Engineer: This site asks a binder to cover an exposed patch of aliphatic and aromatic side chains, mostly on strands, while accommodating charges of both signs around it. The target is a RING-CH-type domain-containing protein from Bacteria candidate phyla, and the binder is an antibody Fv.

Target: MNLDRIRAAVREKLDSGDLPPEKCLITWFGPGSGQLCVVCERVIAAADIECECEHPRGGLMRFHQACFAAWDEARQDMAPA

Starting design: VH: QVQLQESGPGLVKPSETLSLTCTVSGFVDPGDVSHWVRQAPGKGLEWLGVISSLKTAYYNTPFTSRLTISVDTSKNQFSLKLSSVTAADTAVYYCARGSLLIMEHWGQGTLVTVSS VL: EIVLTQSPDFQSVTPKEKVTITCRASQSVNNFLHWYQQKPDQSPKLLIKHASELQSGIPSRFSGSGSGTDFTLTINSLEAEDAATYYCQQTFQKPATFGQGTKLEIK

Computed backbone of the complex, before any changes:
């Protein structure tokens, strides 16, 4: 999936509230678990880098590395002082 | 600007529980997570574990049966309890904080000696 | 568990020399490899994160490179205050692990 589509999906989900804007707490990077990415909704394959994020609103979010980077960048624009 | 300080007894008897507290002051980033690291005399750094403000904890494999890390967000403190200590647990114990499991801020360390 | 092996264990070096320290991971850690400096009787201090990102306040003579399994910390023109033990750390897989350390002495 290309970066432009990832950024669009992130923005849409942040605007709709499907993704939260708060920073992750404990965050692990590692091989893909085979579970779905919260941004692109596709499987994170074993050859992919997965971000497993503990979120302050509770629960775990799982991202492809590129999807995490796009979310992390975009969420910062949504947090006014 | 964040400051960390370890506190607790410097001497612990074998078979007893080692107990330490880290007090966090200054700017506290709620997104940071809290670590314990130790260093035996003349040896390298050993990661013990990490805890989040939601009390999720991960421990290094050798310590899963003896180590408990806890957090008290109302006091800006987190703590370590290591049970059944031996002389091999003699070390300087450091607390640390940071994001993405990177330890950006460290306490000064406290020496704990396990001896009869 | 990912094992990090540093080389050398110990090195005596002359000021103004270029020094390289290596860290080899037992399996890929991508760029999730970080470097710390520990001066005698002091706490560790973060130098470099994500293989090559210099931490704020760290002198530009320090640099890092590598990805996957082979990583290098470079000190371009050694200063006397760089006498320390240097540790690599990976945060790619549980548990987070440190290398065994590389001690630099300066003459």
């Amino acid at each position: 999936m290309n970066l432009d589509r990832i950024r669009a999906a992130v923005r849409e989900k942040l605007d709709s509230g499907d993704l939260p804007p708060e920073k992750c707490l404990i965050t692990w990077f590692g091989p893909g678990s085979g579970q779905l990415c919260v941004v692109c909704e596709r499987v994170i394959a074993a050859a992919d880098i997965e971000c497993e994020c503990e979120h302050p609103r509770g629960g775990l979010m799982r991202f492809h590395q590129a999807c995490f980077a796009a979310w992390d960048e975009a969420r910062q624009d949504m947090a006014p002082a | 600007q964040v400051q960390l300080q370890e506190s607790g007894p410097g001497l612990v008897k074998p078979s007893e529980t080692l107990s330490l507290t880290c007090t966090v002051s200054g700017f506290v980033d709620p997104g940071d997570v809290s670590h314990w690291v130790r260093q035996a005399p003349g040896k390298g750094l050993e990661w013990l574990g990490v805890i989040s403000s939601l009390k999720t904890a991960y421990y290094n494999t050798p310590f899963t049966s003896r180590l408990t890390i806890s957090v008290d967000t109302s006091k800006n403190q987190f703590s370590l309890k290591l049970s059944s200590v031996t002389a091999a647990d003699t070390a300087v114990y450091y607390c640390a904080r940071g994001s993405l499991l990177i330890m950006e801020h460290w306490g000064q360390g406290t020496l704990v000696t396990v001896s009869s | 568990e990912i094992v990090l092996t540093q080389s050398p264990d110990f090195q005596s070096v002359t000021p103004k020399e270029k020094v390289t320290i290596t860290c080899r991971a037992s399996q890929s850690v991508n760029n999730f490899l970080h470097w710390y400096q520990q001066k005698p009787d002091q706490s560790p201090k973060l130098l470099i994160k994500h293989a090559s990102e210099l931490q704020s306040g760290i002198p530009s003579r320090f640099s890092g490179s590598g990805s996957g399994t082979d990583f290098t910390l470079t000190i371009n023109s050694l200063e006397a205050e760089d006498a320390a033990t240097y540790y690599c750390q990976q945060t790619f897989q549980k548990p987070a692990t440190f290398g065994q350390g590389t001690k630099l002495e300066i003459k």

Analyst: The structures and binding effects, however plausible, are computed predictions and not measurements. H: and L: mark the heavy and light chains, target residues have no prefix, and numbering is sequential along each chain. The patch includes L25, I26, W28 and F29, with K23, E52 and E54 nearby. Each design is built on and compared with the reference, the best design so far.

Engineer: Could H:S52M weaken the interaction with the target?

Analyst: Yes, it is predicted to weaken it greatly. This CDR-H2 serine lies against L25 and I26 and hydrogen-bonds to E54. The variant has no reliable pose, but methionine lacks the hydroxyl and probably needs more room.

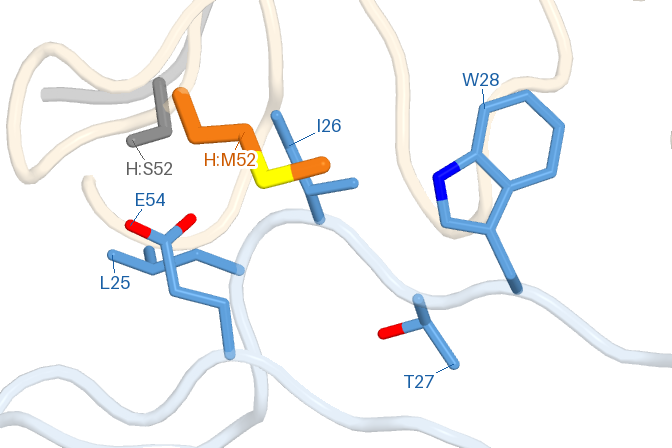
H:S52M laid onto the reference pose near L25, I26 and E54, with the old side chain gray, the new one orange and target residues blue. Each close-up shows one of several predicted models, with close polar atoms joined by dashes; the text follows the consensus of the predictions, so the two can differ.

Engineer: Is binding gained or reduced with H:S99T?

Analyst: Reduced, by prediction. The CDR-H3 serine only grazes K23, and the threonine variant cannot be placed with confidence. So faint a contact does not explain the loss.

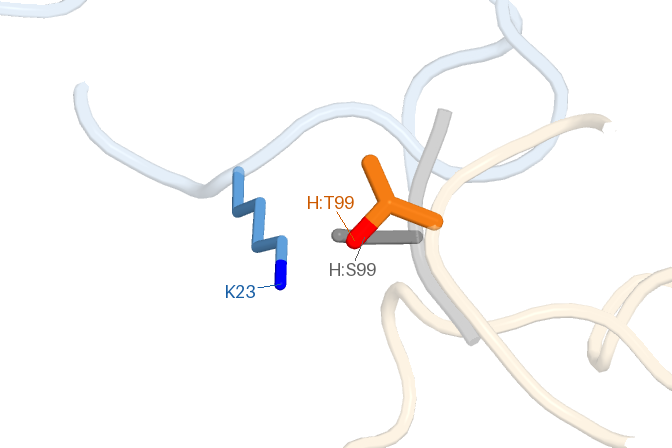
H:S99T laid onto the reference pose beside K23.

Engineer: Good or bad for binding: L:F92K?

Analyst: Very bad, as modelled. The CDR-L3 ring covers F29, G30, P31 and I49. Lysine yields no dependable pose, plausibly because a flexible, charged chain suits that nonpolar surface poorly.

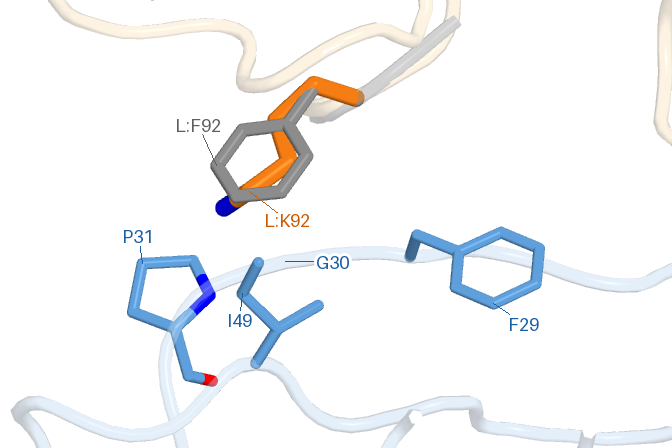
L:F92K laid onto the reference pose with F29, G30, P31 and I49.

Engineer: Up, down or flat: how does combining H:D32Q, L:F92L, L:Q93M and L:K94V affect binding?

Analyst: Far down, in the prediction. The pose is uncertain, but the edits remove the charges pairing H:D32 with K23 and L:K94 with E52. They also replace the ring over F29 and the glutamine against P31, so no single edit can be blamed.

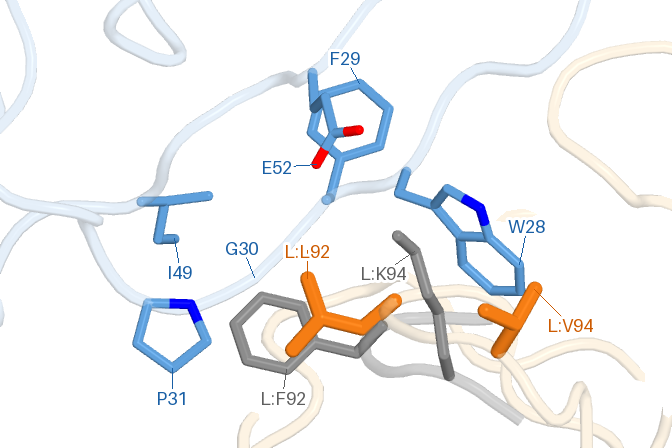
L:F92L and L:K94V laid onto the reference pose near W28, F29 and E52.

Engineer: Predict the direction in which H:Y58F shifts affinity.

Analyst: Neither direction; predicted affinity is about unchanged. Either ring at this CDR-H2 position rests on I26 and W28, suggesting that the hydroxyl adds little. L:Q93 loses its contact with P31 at no evident cost. The starting design remains the reference.

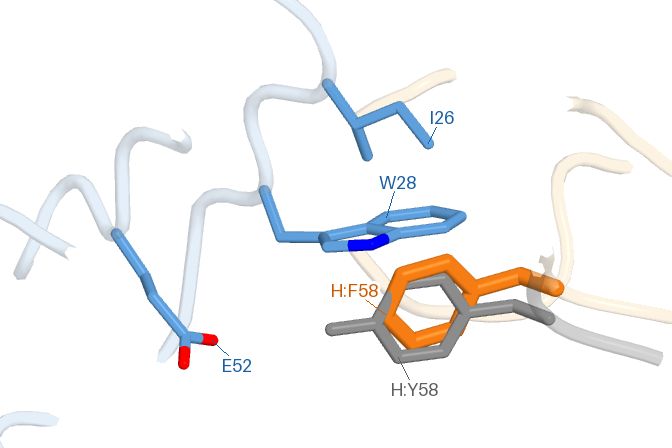
H:Y58F with I26, W28 and E52.

Engineer: Could H:L100N weaken the interaction?

Analyst: Unlikely; it is predicted to strengthen it greatly, and this becomes the reference. The CDR-H3 leucine touches T27, whereas asparagine has no steady partner. Elsewhere, H:S99 gains a hydrogen bond to K23 and H:L101 reaches I26. The H:D29 salt bridge to K23 goes, as do the contacts of H:S52 with I26 and L:N30 with I49. The benefit may be indirect, with a smaller, polar residue letting the loop settle.

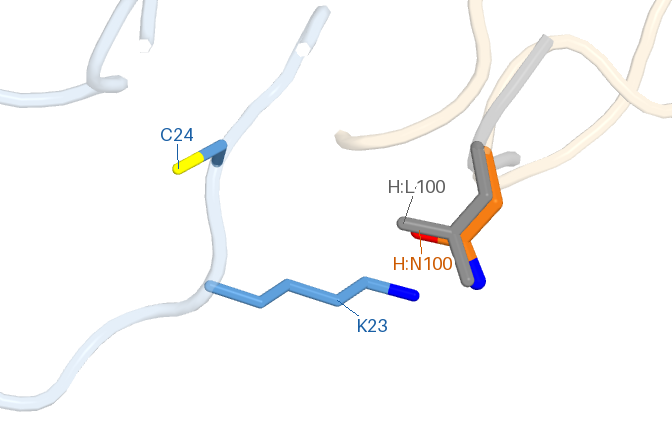
H:L100N near K23 and C24, with the old binder laid onto the new pose.

Engineer: Is binding gained or reduced with H:G31V, H:T56R, L:Q93V and L:A96Y?

Analyst: Sharply reduced, as computed. The valines meet L25 and P31, and arginine replaces a hydrogen bond to E54 with salt bridges to E52 and E54. However, the pose shifts: tyrosine only skims W28 where alanine sits against it, H:W47 leaves W28, and H:V50 moves from I26 to W28. The added charge pairs apparently cannot offset the rearranged packing.

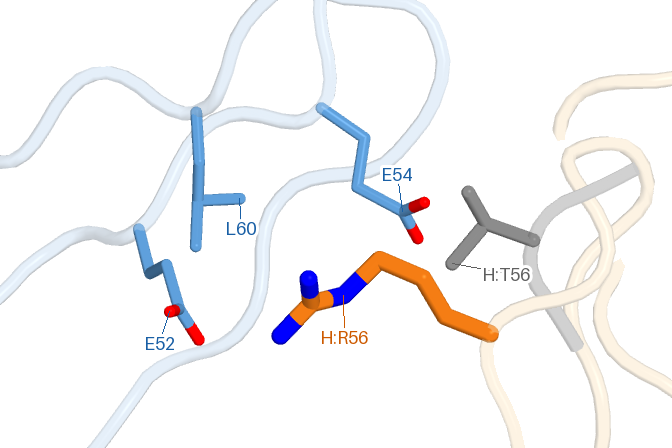
H:T56R with E52, E54 and L60.

Engineer: Good or bad for binding: H:L54I, H:Y58R, H:S99N and H:L101K together?

Analyst: Predicted to be very bad. Isoleucine exchanges L25 for E54, and asparagine loses the hydrogen bond to K23. Arginine gives up I26 and W28 to pair with E52, while L:K94 loses E52 and H:T56 loses E54. The new lysine keeps leucine's contacts and bonds to the T27 backbone, but puts a charge near nonpolar groups. Any of these could contribute.

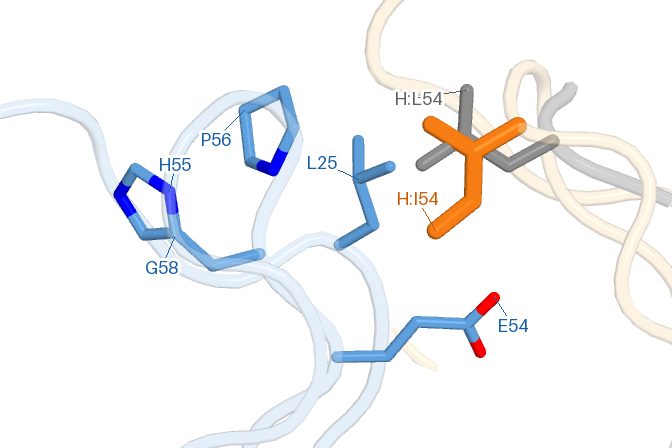
H:L54I with L25, E54 and P56.

Engineer: Which way does affinity go with H:S52I, H:T56R, H:Y58M and L:Q93Y: up, down or flat?

Analyst: Steeply down, by prediction. Isoleucine trades the E54 hydrogen bond for I26 and W28, which methionine fails to hold. Arginine pairs with E54 and the new tyrosine meets P31, but the pose moves, separating H:W47 from W28, H:V50 from I26 and H:L54 from L25. As with H:S52M, extra bulk may be unwelcome, though its effect is not isolated here.

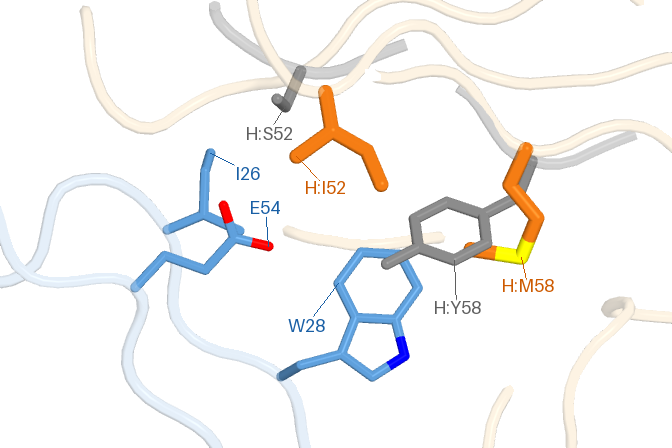
H:S52I and H:Y58M near I26, W28 and E54, with the old binder laid onto the new pose.

Engineer: Predict how H:G31D shifts affinity.

Analyst: Upward; affinity is expected to rise. In CDR-H1, glycine scarcely reaches L25, while aspartate lies against both L25 and K23. H:L54 also exchanges P56 for E54. The added surface probably helps, and the negative charge may suit K23, although no salt bridge appears. The reference now carries H:G31D and H:L100N.

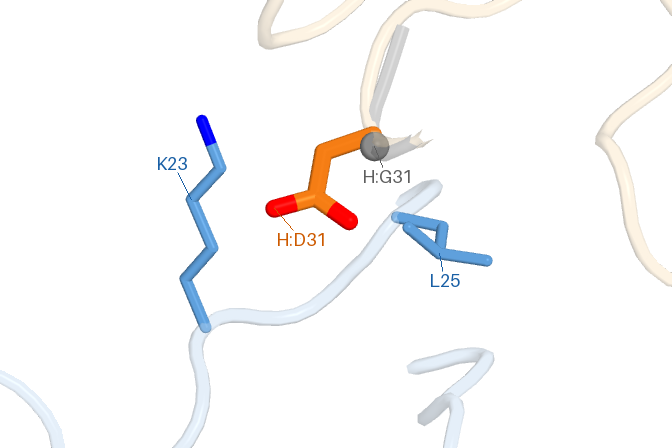
H:G31D with K23 and L25.

Engineer: Could H:V33W weaken the interaction?

Analyst: Yes, the predicted loss is large. This CDR-H1 valine nestles against L25 and I26. No trustworthy pose emerges with tryptophan, which is probably too big for the space.

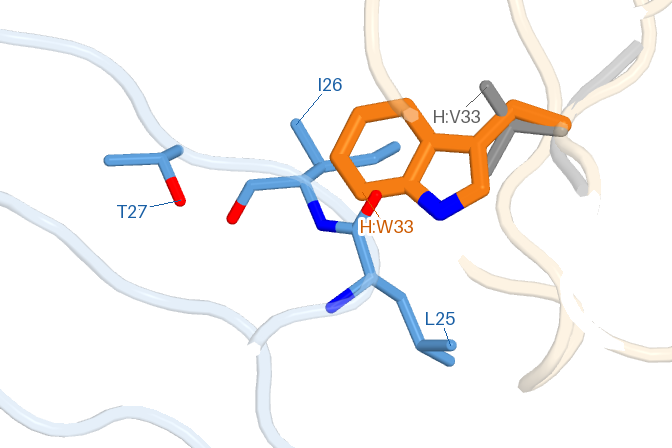
H:V33W laid onto the reference pose with L25, I26 and T27.

Engineer: Is binding gained or reduced with H:D31L, H:V33L, H:Y58L and L:K94T?

Analyst: Greatly reduced, as modelled. The design gives up the aspartate beside K23, the ring on I26 and W28, and the charge facing E52, while enlarging the valine against L25 and I26. Its pose is unresolved, so the cause stays uncertain.

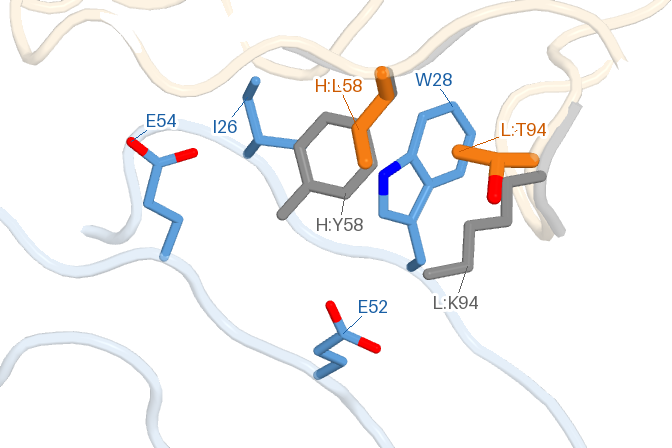
H:Y58L and L:K94T laid onto the reference pose near I26, W28 and E52.

Engineer: Good or bad for binding: H:S53V?

Analyst: Neither, by prediction. Serine and valine both just brush L25, so this CDR-H2 position seems peripheral. The reference keeps serine.

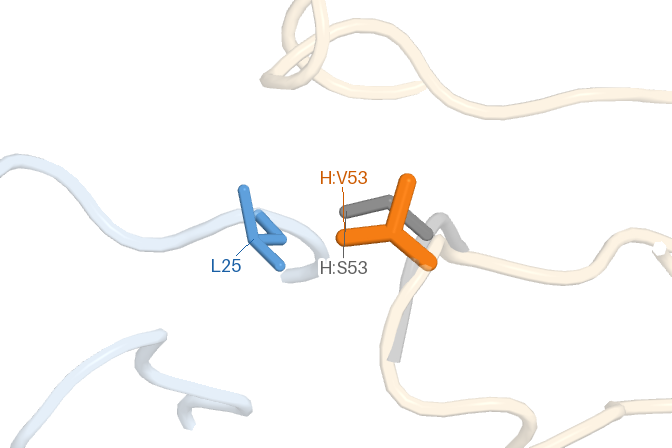
H:S53V beside L25.

Engineer: Up, down or flat: how do H:V33P, H:L54T, H:S99D and L:Q55V together affect binding?

Analyst: Computed binding goes far down. Proline keeps I26 but loses L25, and threonine keeps L25 but loses E54. Aspartate bonds to T27 in place of K23, while the CDR-L2 position has no steady contact either way. Despite new polar contacts from H:D29, H:Y58 and H:N100, both H:S52 and H:T56 lose their hydrogen bonds to E54, and H:D31 leaves L25. Those losses may outweigh the gains.

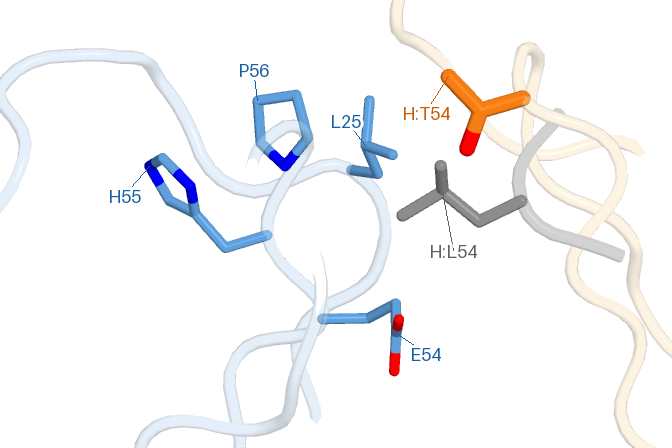
H:L54T with L25, E54, H55 and P56.

Engineer: In which direction does L:K94R shift affinity?

Analyst: Neither; it is expected to stay similar. Both CDR-L3 side chains lie along W28 and form a salt bridge with E52, so either long cation seems to serve. Lysine stays.

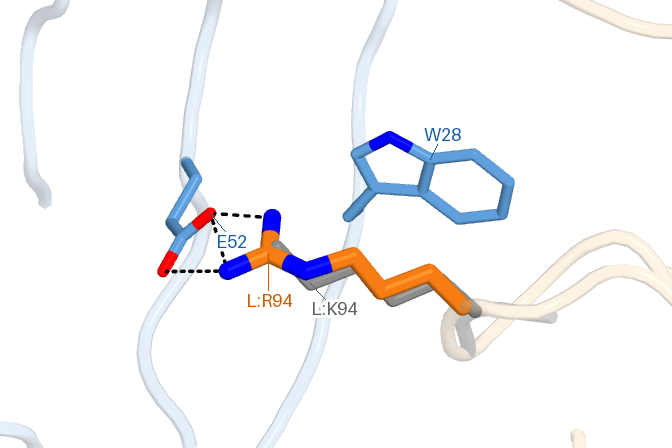
L:K94R with W28 and E52.

Engineer: Could H:L54T, H:S99D, L:F32I and L:Q55L together weaken the interaction?

Analyst: Unlikely; they are predicted to strengthen it, and all four enter the reference. Threonine replaces leucine's packing against L25 and E54 with a hydrogen bond to E54, as H:T56 loses its own. Aspartate turns the K23 hydrogen bond into a salt bridge, and H:N100 now touches I26 and bonds to T27's backbone and side chain. Isoleucine in CDR-L1 retains F29, and L:L55 has no steady partner. Both heavy-chain edits also occur in the much poorer design containing H:V33P, so their value may depend on context, and no edit earns the credit alone.

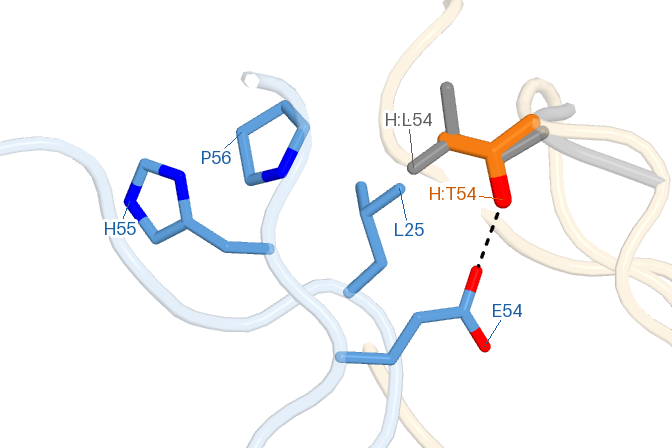
H:L54T with L25, E54, H55 and P56.

Engineer: Is binding gained or reduced with L:N30G?

Analyst: Neither; it is about unchanged in the prediction. This CDR-L1 asparagine makes only glancing contact with Q65, so glycine presumably gives up little. The edit is not carried forward.

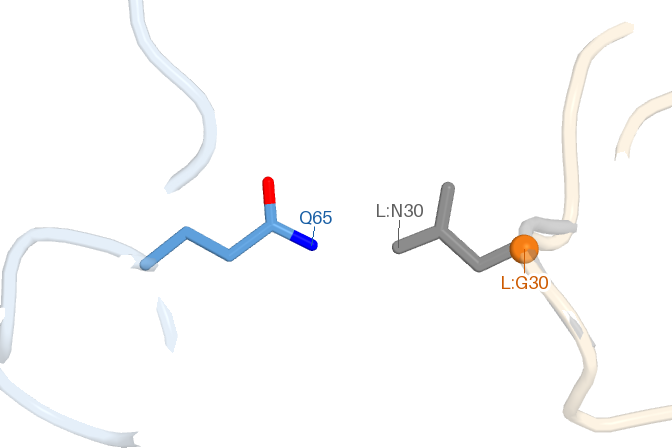
L:N30G near Q65.

Engineer: Good or bad for binding: L:K94R on the present reference?

Analyst: Neither good nor bad, as modelled. Arginine again preserves the W28 contact and the E52 salt bridge, and the reference keeps lysine.

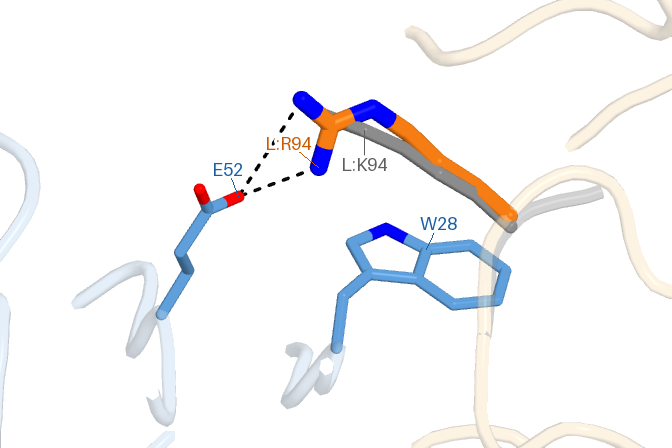
L:K94R beside W28 and E52.

Engineer: Which design ranks highest overall?

Analyst: The one carrying H:G31D, H:L54T, H:S99D, H:L100N, L:F32I and L:Q55L. It is predicted to bind far better than the start, with a confidently modelled interface.

Final design: VH: QVQLQESGPGLVKPSETLSLTCTVSGFVDPDDVSHWVRQAPGKGLEWLGVISSTKTAYYNTPFTSRLTISVDTSKNQFSLKLSSVTAADTAVYYCARGDNLIMEHWGQGTLVTVSS VL: EIVLTQSPDFQSVTPKEKVTITCRASQSVNNILHWYQQKPDQSPKLLIKHASELLSGIPSRFSGSGSGTDFTLTINSLEAEDAATYYCQQTFQKPATFGQGTKLEIK

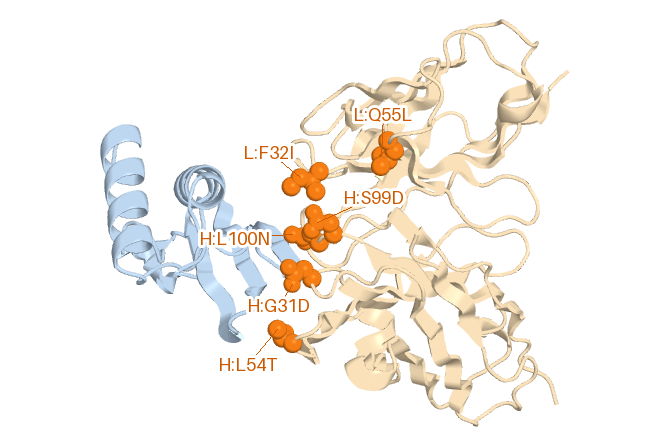
The final complex, with the target pale blue, the binder pale orange and side chains that differ from the start as orange spheres.

Engineer: What does this target want from a binder?

Analyst: The predictions favor closely fitted nonpolar cover for the strand from L25 to F29. H:V33 and H:V50 supply compact aliphatic groups, H:L101 spans I26 and W28, and framework H:W47 meets W28. Rings appear to suit L:F92 and H:Y58, where phenylalanine also serves, while L:I32 keeps contact with F29 without one.

Around that core, they favor small hydroxyl residues facing E54, as at H:S52 and H:T54, and lysine or arginine at L:94 to reach W28 and E52. Aspartate near K23 helps on its own at H:31, while H:D99 and H:T54 are supported only in combination. At H:100, asparagine is strongly preferred to leucine.

They argue against bulk at H:33 or H:52, lysine at L:92, and combinations that gain salt bridges while disturbing the packing around I26 and W28.